# Tuning an antibody against a clostridial DUF2922 protein

The starting design was an antibody Fv with no settled place on its target, a DUF2922 domain-containing protein from Clostridia. All structures and binding effects described here were computed, and none was measured.

Target sequence, possibly one domain of the protein: MSKTLELIFVNTAGSKVTLRVAEPRDNLLESEVRAVMEQIVAKDIFTSPGGSLVGVAGARLVSRDVTEMDIV

Starting design: VH: EVQLVESGPALVKPTQTLTLTCSFSGFSASTPGVWMSWIRQPPGKALEWLALINLAGEEDYITYSSSLKTRLTISKDTSKSQVVLTMTNMDPVDTATYYCARARIDATTKDFKMDLWGRGTLVTVSS VL: QPVLTQPPSASGTPGQRVTISCSGSSSNFAGYKVSWYQQVPGTAPKLLIYGNNKRASGVPDRFSGSKSATSASLAISGLQSEDEADYYCAAEYVGFSIIVVFGGGTKLTVL

The two are predicted to dock like this:
């Protein structure tokens, strides 16, 4: 099982931009995620083809389970 | 000619839902960094910002005035060059001129400006 | 969100320099940028200044803006009779969300 934290932003063009963090901590608080996302926008350290990040659209934790089927 | 035109009812009864349409022309909805905003102004009173929506992009990004958020819905139909605002549970204090305005956000500086305004439409809520 | 306080009125004579203040309160005003709008009675607002101190296209050099951590100011030099109008500051936050707040407006009279 692997986990990815998806941080979803909007750029100046109005398009969604997703930043993915592999293997996030198990005990992340929503308030911690919110604070990081606000800093990412405020620090203006990421650029995208549609311009700078100007807002937060959401965040989600994506879990992936892989079960190998026995076909060989 | 670049312009914005607000349309909707001039008179609304208390508790009814107001639907306003902003029709834009002379610029493309796909232009990067162009957004649409709604603002109102009660007679003789200050401007009050209501809502913002992106014009470009397949998915909507929307923000609302915190005080009116539960009563407002903004949407767009870019094939018709329109942005629509609905406001529920109208009251006489909501009597105002309603404006739509084109907003731009600079790709680098993030400077926000509303550089094009419609002429506004007066909405009166009867007592 | 800040509450923006403007003086309700201001006045000057032709040729004078007039300033209109916009004070932010109760919130992190330092993180906001300020725009200024002119509204001639009976018309829609017109953008004068954005990004604290940048003039919009077609706005004369005699209009200028400034901002500190707690306030913003619109200055009009060489005052003219056509400058008689209402003036609004707007504070804009572009960060976790995108938020706009208007001041109460200042009626400028040219004497």
């Amino acid at each position: 099982m692997s986990k990815t934290l998806e941080l979803i932003f909007v750029n100046t063009a109005g398009s969604k931009v997703t930043l993915r963090v592999a293997e996030p901590r198990d005990n992340l608080l929503e308030s911690e995620v919110r604070a990081v996302m606000e800093q990412i926008v405020a620090k203006d350290i990421f650029t995208s083809p549609g311009g700078s990040l100007v807002g937060v659209a959401g965040a989600r934790l994506v879990s992936r389970d892989v079960t190998e089927m026995d076909i060989v | 000619e670049v312009q914005l035109v607000e349309s909707g009812p001039a008179l609304v009864k208390p508790t009814q839902t107001l639907t306003l349409t902003c029709s834009f022309s002379g610029f493309s909805a796909s232009t990067p960094g162009v957004w649409m905003s709604w603002i109102r102004q009660p007679p003789g009173k200050a401007l009050e910002w209501l809502a913002l929506i992106n014009l470009a992009g397949e998915e909507d990004y929307i923000t609302y005035s915190s005080s009116l958020k539960t009563r407002l819905t903004i949407s767009k139909d870019t094939s018709k060059s329109q942005v629509v605002l609905t406001m529920t549970n109208m009251d006489p204090v909501d009597t105002a001129t309603y404006y739509c305005a084109r907003a731009r956000i600079d790709a680098t500086t993030k400077d926000f400006k509303m550089d094009l305004w419609g002429r506004g439409t007066l909405v009166t809520v009867s007592s | 969100q800040p509450v923006l306080t403007q003086p309700p009125s201001a006045s000057g004579t032709p040729g004078q320099r007039v300033t209109i203040s916009c004070s932010g309160s109760s919130s992190n005003f330092a993180g906001y940028k300020v725009s200024w709008y002119q509204q001639v009675p009976g018309t829609a607002p017109k953008l004068l200044i954005y990004g604290n101190n940048k003039r919009a296209s077609g706005v004369p050099d005699r209009f200028s803006g400034s901002k500190s951590a707690t306030s913003a100011s619109l200055a009009i030099s060489g005052l003219q009779s056509e400058d008689e109008a209402d003036y609004y500051c707007a504070a804009e936050y572009v960060g976790f969300s995108i938020i706009v707040v208007f001041g109460g407006g200042t009626k400028l009279t040219v004497l």

Antibody residues are marked HC (heavy chain) or LC (light chain) and numbered sequentially along each chain. Unmarked residues belong to the target. Each design was built on, and compared with, the best one so far, called the baseline.

## 1. HC K110R

HC K110R, in CDR-H3, was predicted to boost binding greatly, and the design became the baseline. With lysine there had been no reliable pose. Arginine hydrogen-bonded to the backbone of V41, A42 and L53 and packed against D44, S52 and V54. Its guanidinium group can donate hydrogen bonds over a wider span than lysine's amine, which probably let it bridge a helix and a nearby loop.

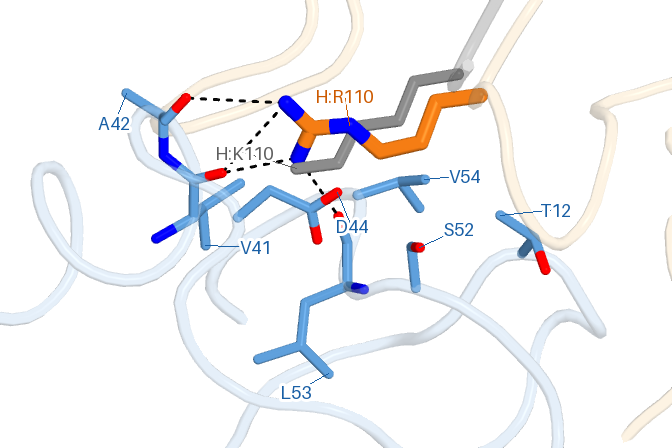
HC K110R, with the old side chain in gray, the new one in orange and target residues, including V41, A42, D44 and L53, in blue. Here and below, any dashes link polar atoms that lie close in one sampled model; only those that persist from model to model count as bonds in the text.

## 2. HC G33D, HC G57D and HC Y61L

Together, HC G33D, HC G57D and HC Y61L were predicted to be severely damaging. The two glycines had only grazed the target, but HC Y61, in CDR-H2, had lain against V10, G55, V56 and A57 and hydrogen-bonded to the V56 backbone. The variant could not be placed reliably. Leucine cannot make that side-chain bond, though the new aspartates may also have been responsible.

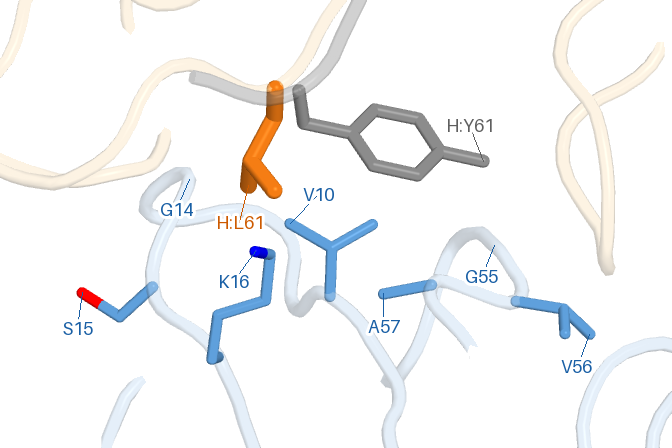
HC Y61L overlaid on the baseline pose, near V10, G55, V56 and A57.

## 3. HC G33N and HC D106S

The pairing of HC G33N and HC D106S was predicted to be tolerated, without displacing the baseline. In CDR-H1, asparagine turned a glancing contact into hydrogen bonds with T12 and the A13 backbone, while HC 106 brushed T12 both before and after. The cost of stripping water from a polar side chain may have offset the new bonds.

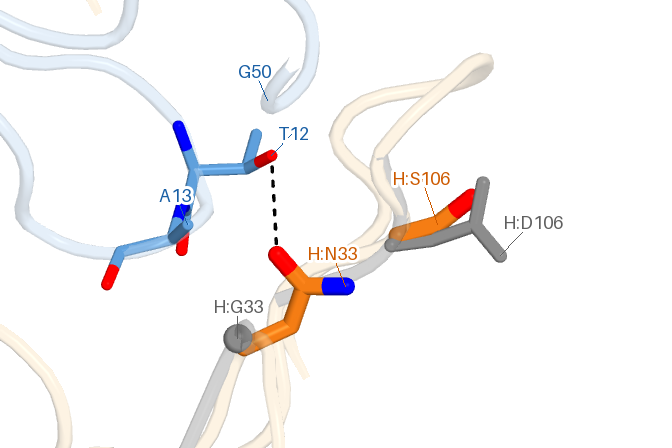
HC G33N and HC D106S beside T12, A13 and G50.

## 4. HC I105S and LC V94F

With HC I105S and LC V94F, the antibody was expected to be a stronger binder, and both mutations were carried forward. Serine, in CDR-H3, stayed against T12 and added a hydrogen bond to its backbone. In CDR-L3, phenylalanine met V54 as valine had, perhaps covering it more fully. Elsewhere, HC G33 gained a backbone bond to A13, while HC R110 lost its bond to A42 and HC N54 its packing on G14. Neither mutation could be credited alone.

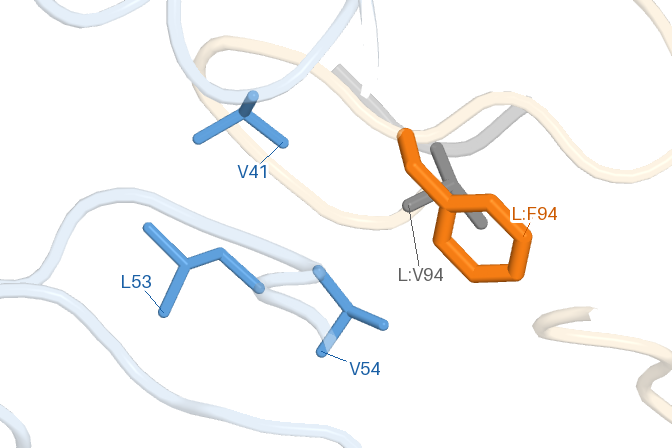
LC V94F near V41, L53 and V54.

## 5. HC G33I and LC F96E

Combining HC G33I with LC F96E was predicted to diminish binding sharply. HC G33 had been bonded to A13, and LC F96 had rested against R34, E38 and V56, pairing its backbone with that of V56. No dependable pose remained. Glutamate would put a negative charge near both the nonpolar V56 and the acidic E38, and a branched isoleucine may have crowded CDR-H1.

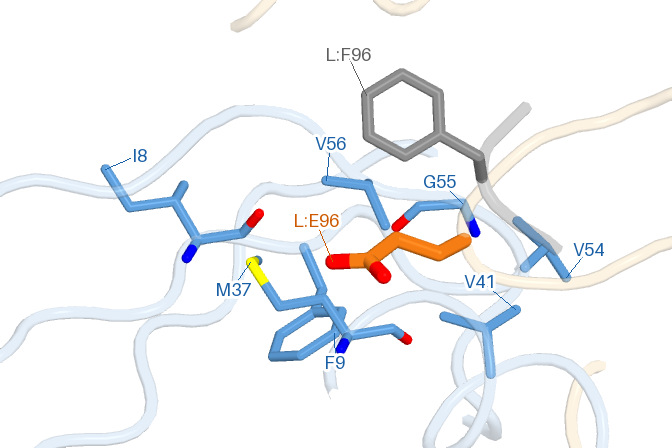
LC F96E superimposed on the baseline pose, near F9, M37, V41 and V56.

## 6. HC R110F and LC F94Y

The design carrying HC R110F and LC F94Y was expected to be a far weaker binder. Tyrosine kept the contact with V54. Phenylalanine at HC 110, however, settled against T12 and G51, giving up arginine's hydrogen bonds to V41 and L53 and its salt bridge with D44. HC S105 and HC A107 also lost their bonds to T12 and S52. New packing by HC W35 and HC F112 did not compensate, which suggested that this site needs polar partners.

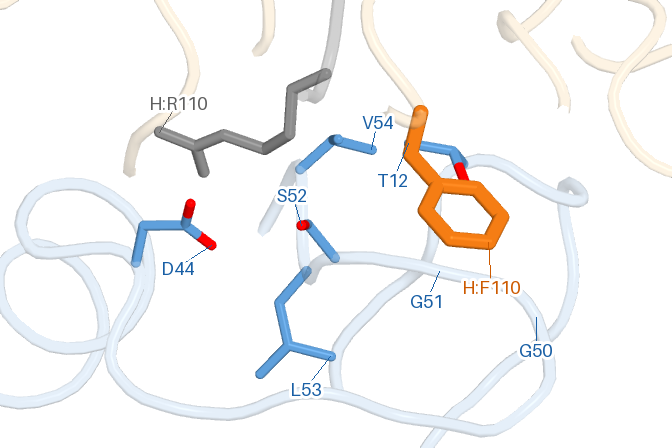
HC R110F among T12, D44, G51, S52 and L53.

## 7. LC F96I

On its own, LC F96I was predicted to leave binding about the same, so the baseline stood. Isoleucine reproduced the packing against R34, E38 and V56 and the backbone pairing with V56, and HC R110 regained its bond to A42. An aromatic ring was apparently unnecessary here.

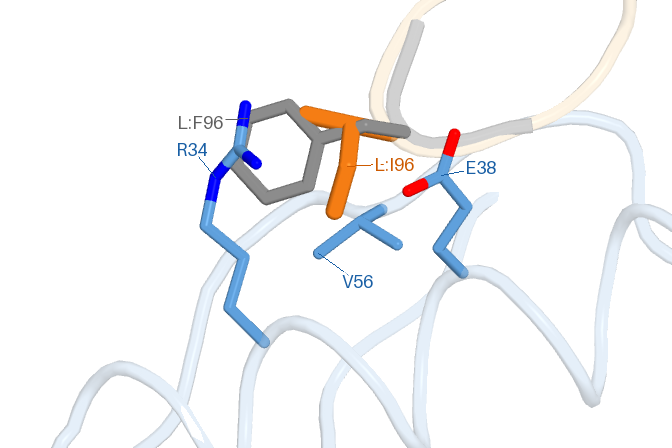
LC F96I against R34, E38 and V56.

## 8. HC A56W and LC G95F

HC A56W plus LC G95F was predicted to be highly damaging. HC A56 had skimmed A13 and G14, while LC G95 had lain lightly along E38, V41, A42 and the V54–V56 strand. With two rings added, the antibody had no clear placement. A glycine bordered by both helix and strand probably has little spare room, although the tryptophan could also have interfered.

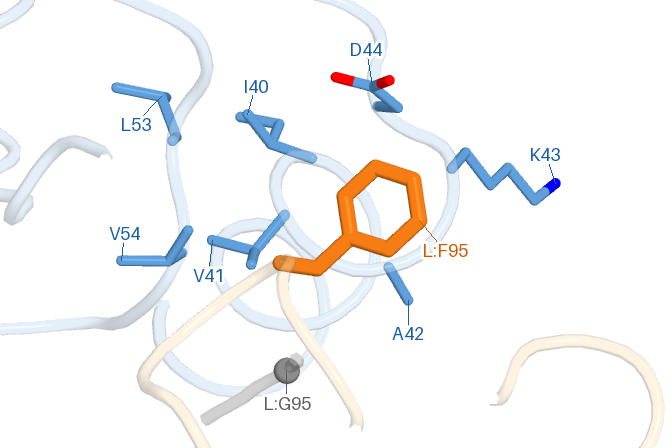
LC G95F laid over the baseline pose, near V41, A42, L53 and V54.

## 9. HC G33I, LC F96W and LC I98L

The set of HC G33I, LC F96W and LC I98L was predicted to diminish binding substantially. HC 33 lost its backbone bond to A13 and merely brushed T12. Tryptophan held on to R34 and V56 but not E38, and leucine preserved the V54 contact. Despite gains at HC R110 and HC F112, HC Y61 lost its bond to V56 and its packing on A57, and HC S105 lost its bond to T12. The added bulk may have nudged the heavy chain out of position.

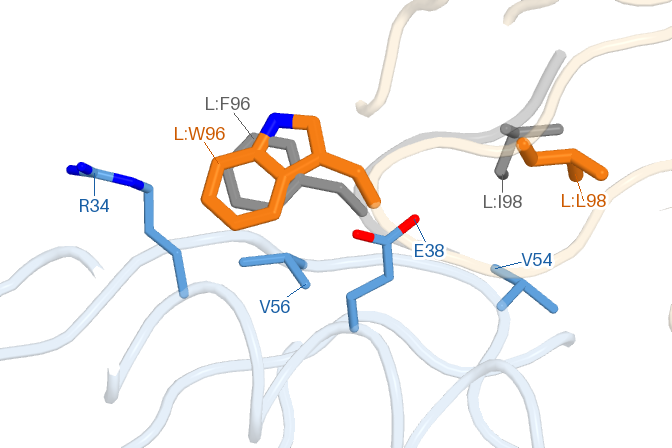
LC F96W and LC I98L with R34, E38, V54 and V56.

## 10. HC D60A, LC Y93D and LC G95S

HC D60A, LC Y93D and LC G95S yielded what was expected to be a much weaker binder. HC 60 gained a backbone hydrogen bond to K16, but LC 93 lost its light touch on E38, possibly through charge repulsion. Serine at LC 95 grazed only E38, where glycine had bordered both helix and strand, hinting that even a small side chain fitted poorly. HC W35 also lost its bond to the T12 backbone.

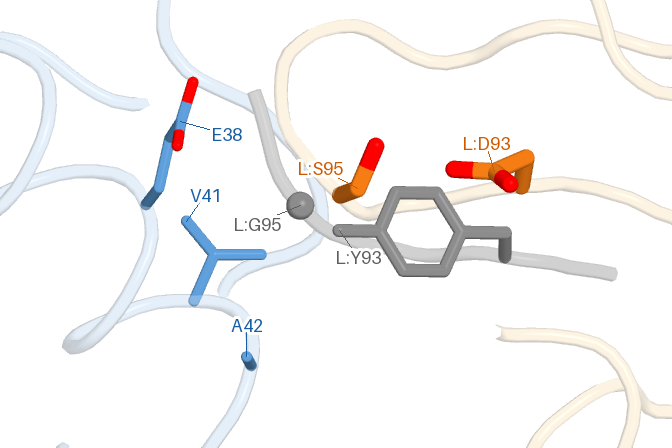
LC G95S and LC Y93D near E38, V41 and A42.

## 11. HC E59K, HC A107F and LC F94I

Introducing HC E59K, HC A107F and LC F94I was predicted to be very damaging. The original residues had supplied, respectively, a salt bridge with K16, backbone hydrogen bonds to S52 and packing on V54. The variant found no convincing pose. Lysine would face a like charge at K16, and phenylalanine might keep the CDR-H3 backbone away from S52.

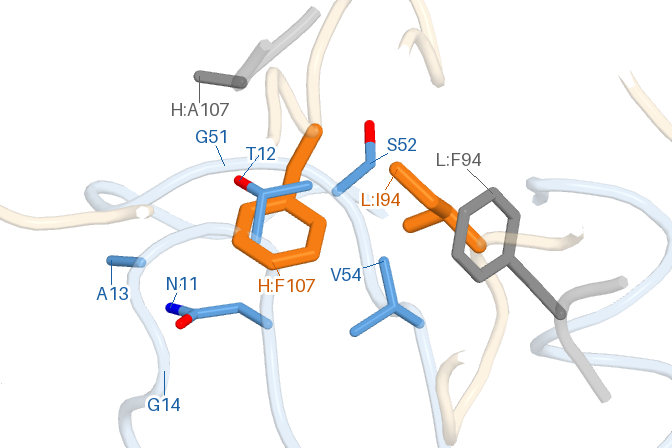
HC A107F and LC F94I mapped onto the baseline pose, near T12, G51, S52 and V54.

## 12. HC S105R and LC G95F

HC S105R with LC G95F was predicted to diminish binding drastically, leaving the pose unresolved. A long, charged arginine replaced the compact serine that had bonded to T12, and a ring again filled the glycine's place between helix and strand. This repeat of design 8's result pointed toward crowding at LC 95, although that mutation was never tested alone.

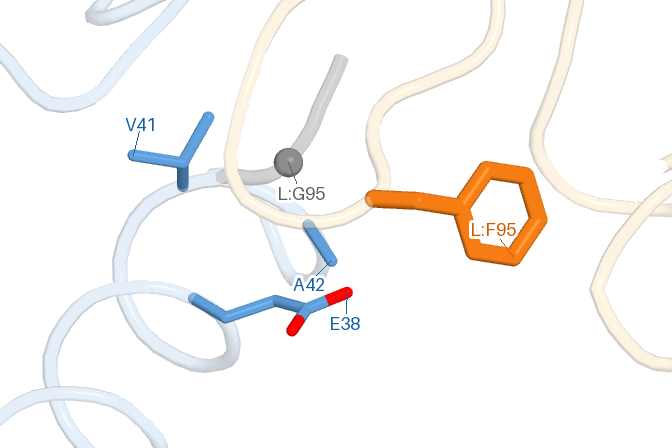
LC G95F placed on the baseline pose, beside E38, V41 and A42.

## 13. HC P32K, HC G57D and HC Y61A

A far weaker binder was expected from HC P32K, HC G57D and HC Y61A. HC P32 had packed against A13, HC G57 had skirted G14, and HC Y61 had covered V10, V56 and A57. The new design had no trustworthy orientation. Alanine removed both the tyrosine's ring and its hydroxyl, but HC G57D was present here as in design 2, so the cause remained ambiguous.

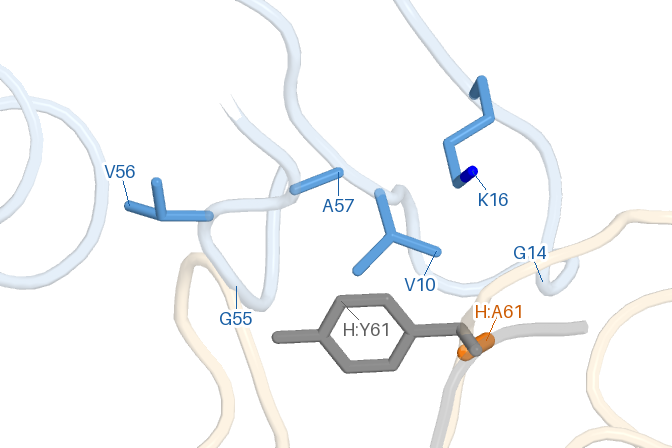
HC Y61A overlaid on the baseline pose, near V10, G55, V56 and A57.

## 14. HC S105I, LC E92H and LC F96I

The combination of HC S105I, LC E92H and LC F96I was predicted to be advantageous and became the baseline. HC 105 returned to isoleucine, still against T12 but without the hydrogen bond. LC I96 kept the contacts with R34 and V56, and its backbone now bonded to E38. HC N54 recovered its packing on G14 and HC R110 its bond to A42, while the HC G33 bond to A13 and HC R110 packing on V54 disappeared.

LC F96I alone had been neutral, so the gain probably involved the other mutations. LC 92 made no steady target contact as either residue, and the contacts did not reveal its role.

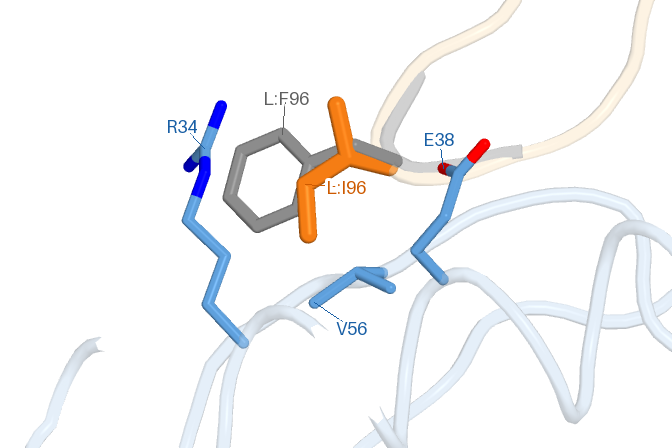
LC F96I next to R34, E38 and V56.

## 15. HC Y61Q, HC R110N and LC F94L

HC Y61Q, HC R110N and LC F94L were together predicted to be deeply damaging, and no stable placement emerged. Glutamine can form hydrogen bonds but lacks tyrosine's flat face for the V10 and V56 patch. Asparagine is uncharged and probably too short to span V41, A42, D44 and L53 as arginine had. The ring against V54 was removed as well.

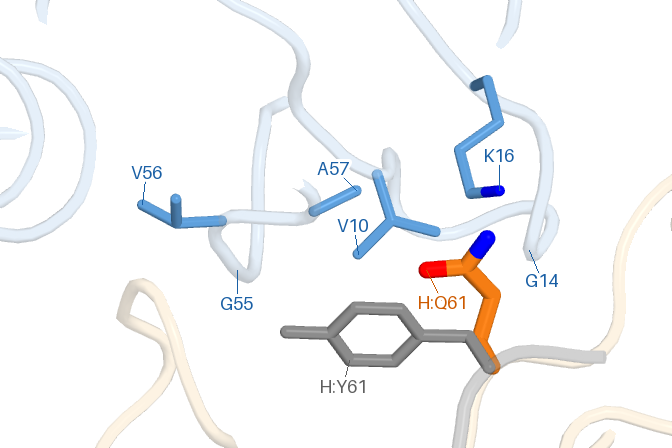
HC Y61Q superimposed on the baseline pose, near V10, G55, V56 and A57.

## 16. HC W35N, HC E59T and LC F94V

With HC W35N, HC E59T and LC F94V, predicted binding diminished steeply and the pose became uncertain. HC W35 had bonded to the T12 backbone while packing against G14 and V54, and HC E59 had paired with K16. Valine at LC 94 had already met V54 in design 1, so losing the large indole or the salt bridge seemed the likelier cause.

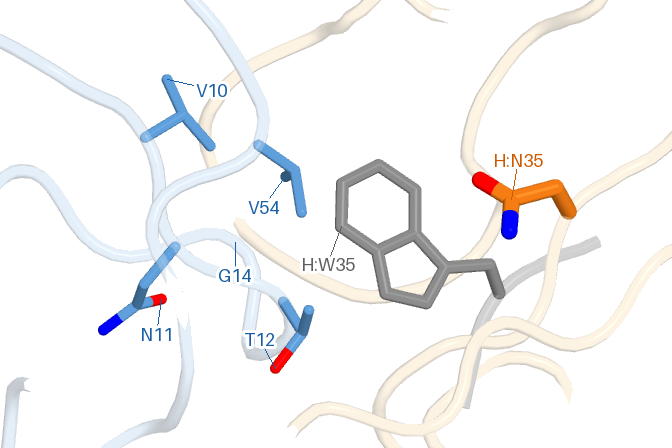
HC W35N near V10, T12, G14 and V54.

## 17. HC G33W, HC Y61D and LC I96Y

The variant with HC G33W, HC Y61D and LC I96Y was expected to be a much weaker binder and could not be positioned reliably. Tryptophan added bulk beside T12 and A13, and aspartate brought a charge to the nonpolar patch that HC Y61 had covered. Tyrosine at LC 96, by R34 and V56, resembled the phenylalanine accepted there earlier, making it a less obvious culprit.

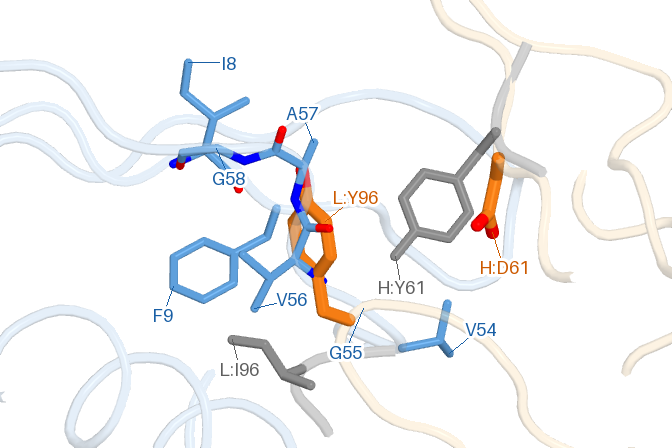
LC I96Y and HC Y61D laid over the baseline pose, near F9, V54, V56 and A57.

## 18. HC N54S, HC A56L and HC A107S

HC N54S, HC A56L and HC A107S were predicted to be tolerated as a group, and the baseline was kept. Serine at HC 54 lost asparagine's hydrogen bond to G14, while leucine at HC 56 gained packing on A13, so the two effects may have canceled. HC S107 kept the bonds to S52, as suited an interaction made through the antibody's backbone.

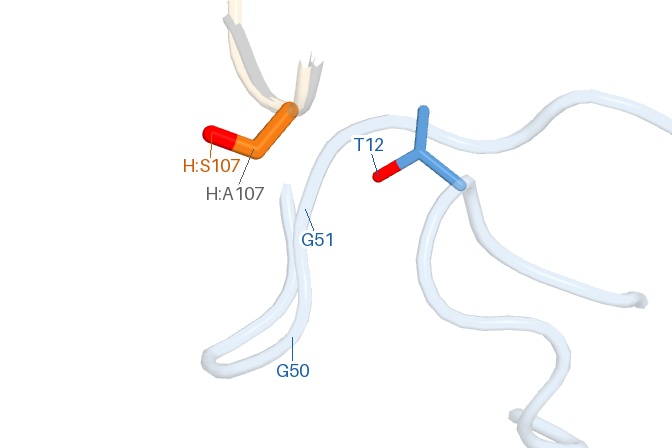
HC A107S near T12, G50 and G51.

## The final design

Design 14 was the best overall, with a confidently modelled interface and far stronger predicted binding than the start. It carried HC K110R, LC E92H, LC V94F and LC F96I.

Final sequence: VH: EVQLVESGPALVKPTQTLTLTCSFSGFSASTPGVWMSWIRQPPGKALEWLALINLAGEEDYITYSSSLKTRLTISKDTSKSQVVLTMTNMDPVDTATYYCARARIDATTRDFKMDLWGRGTLVTVSS VL: QPVLTQPPSASGTPGQRVTISCSGSSSNFAGYKVSWYQQVPGTAPKLLIYGNNKRASGVPDRFSGSKSATSASLAISGLQSEDEADYYCAAHYFGISIIVVFGGGTKLTVL

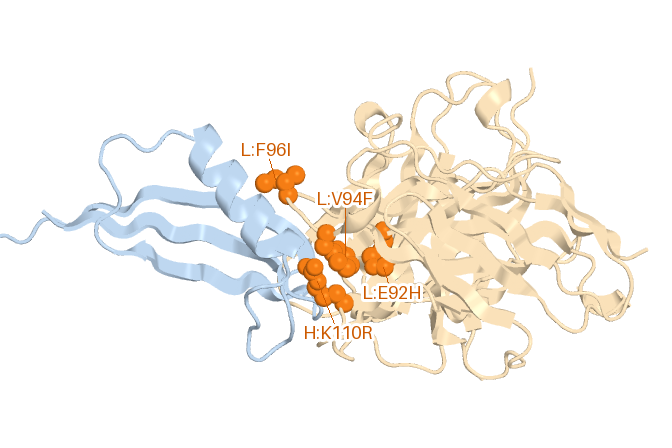
The final complex, with the target in pale blue, the antibody in pale orange and side chains that differ from the start as orange spheres.

## What this target wants

The predictions favored, above all, arginine at HC 110, reaching the backbone of V41, A42 and L53 and the charge of D44. It was the only mutation shown to help by itself.

Along the target's strands, they favored large, mostly nonpolar side chains: HC Y61 over V10 and G55–A57, and HC W35, LC F94 and LC I98 around V54. Phenylalanine or isoleucine served at LC 96, whose backbone paired with V56, and isoleucine or serine at HC 105, against T12. Polar contacts completed the interface, with an acid at HC 59 for K16, LC Y93 bonding to E38, and a small residue at HC 107 bonding to S52 through its backbone. HC N54 bonded to G14 but appeared replaceable.

The predictions argued against replacing HC Y61, HC R110 or LC G95, putting bulky hydrophobic residues at HC 33, or placing like charges opposite K16 and E38. These warnings came from combined mutations, so each is an inference about the individual position.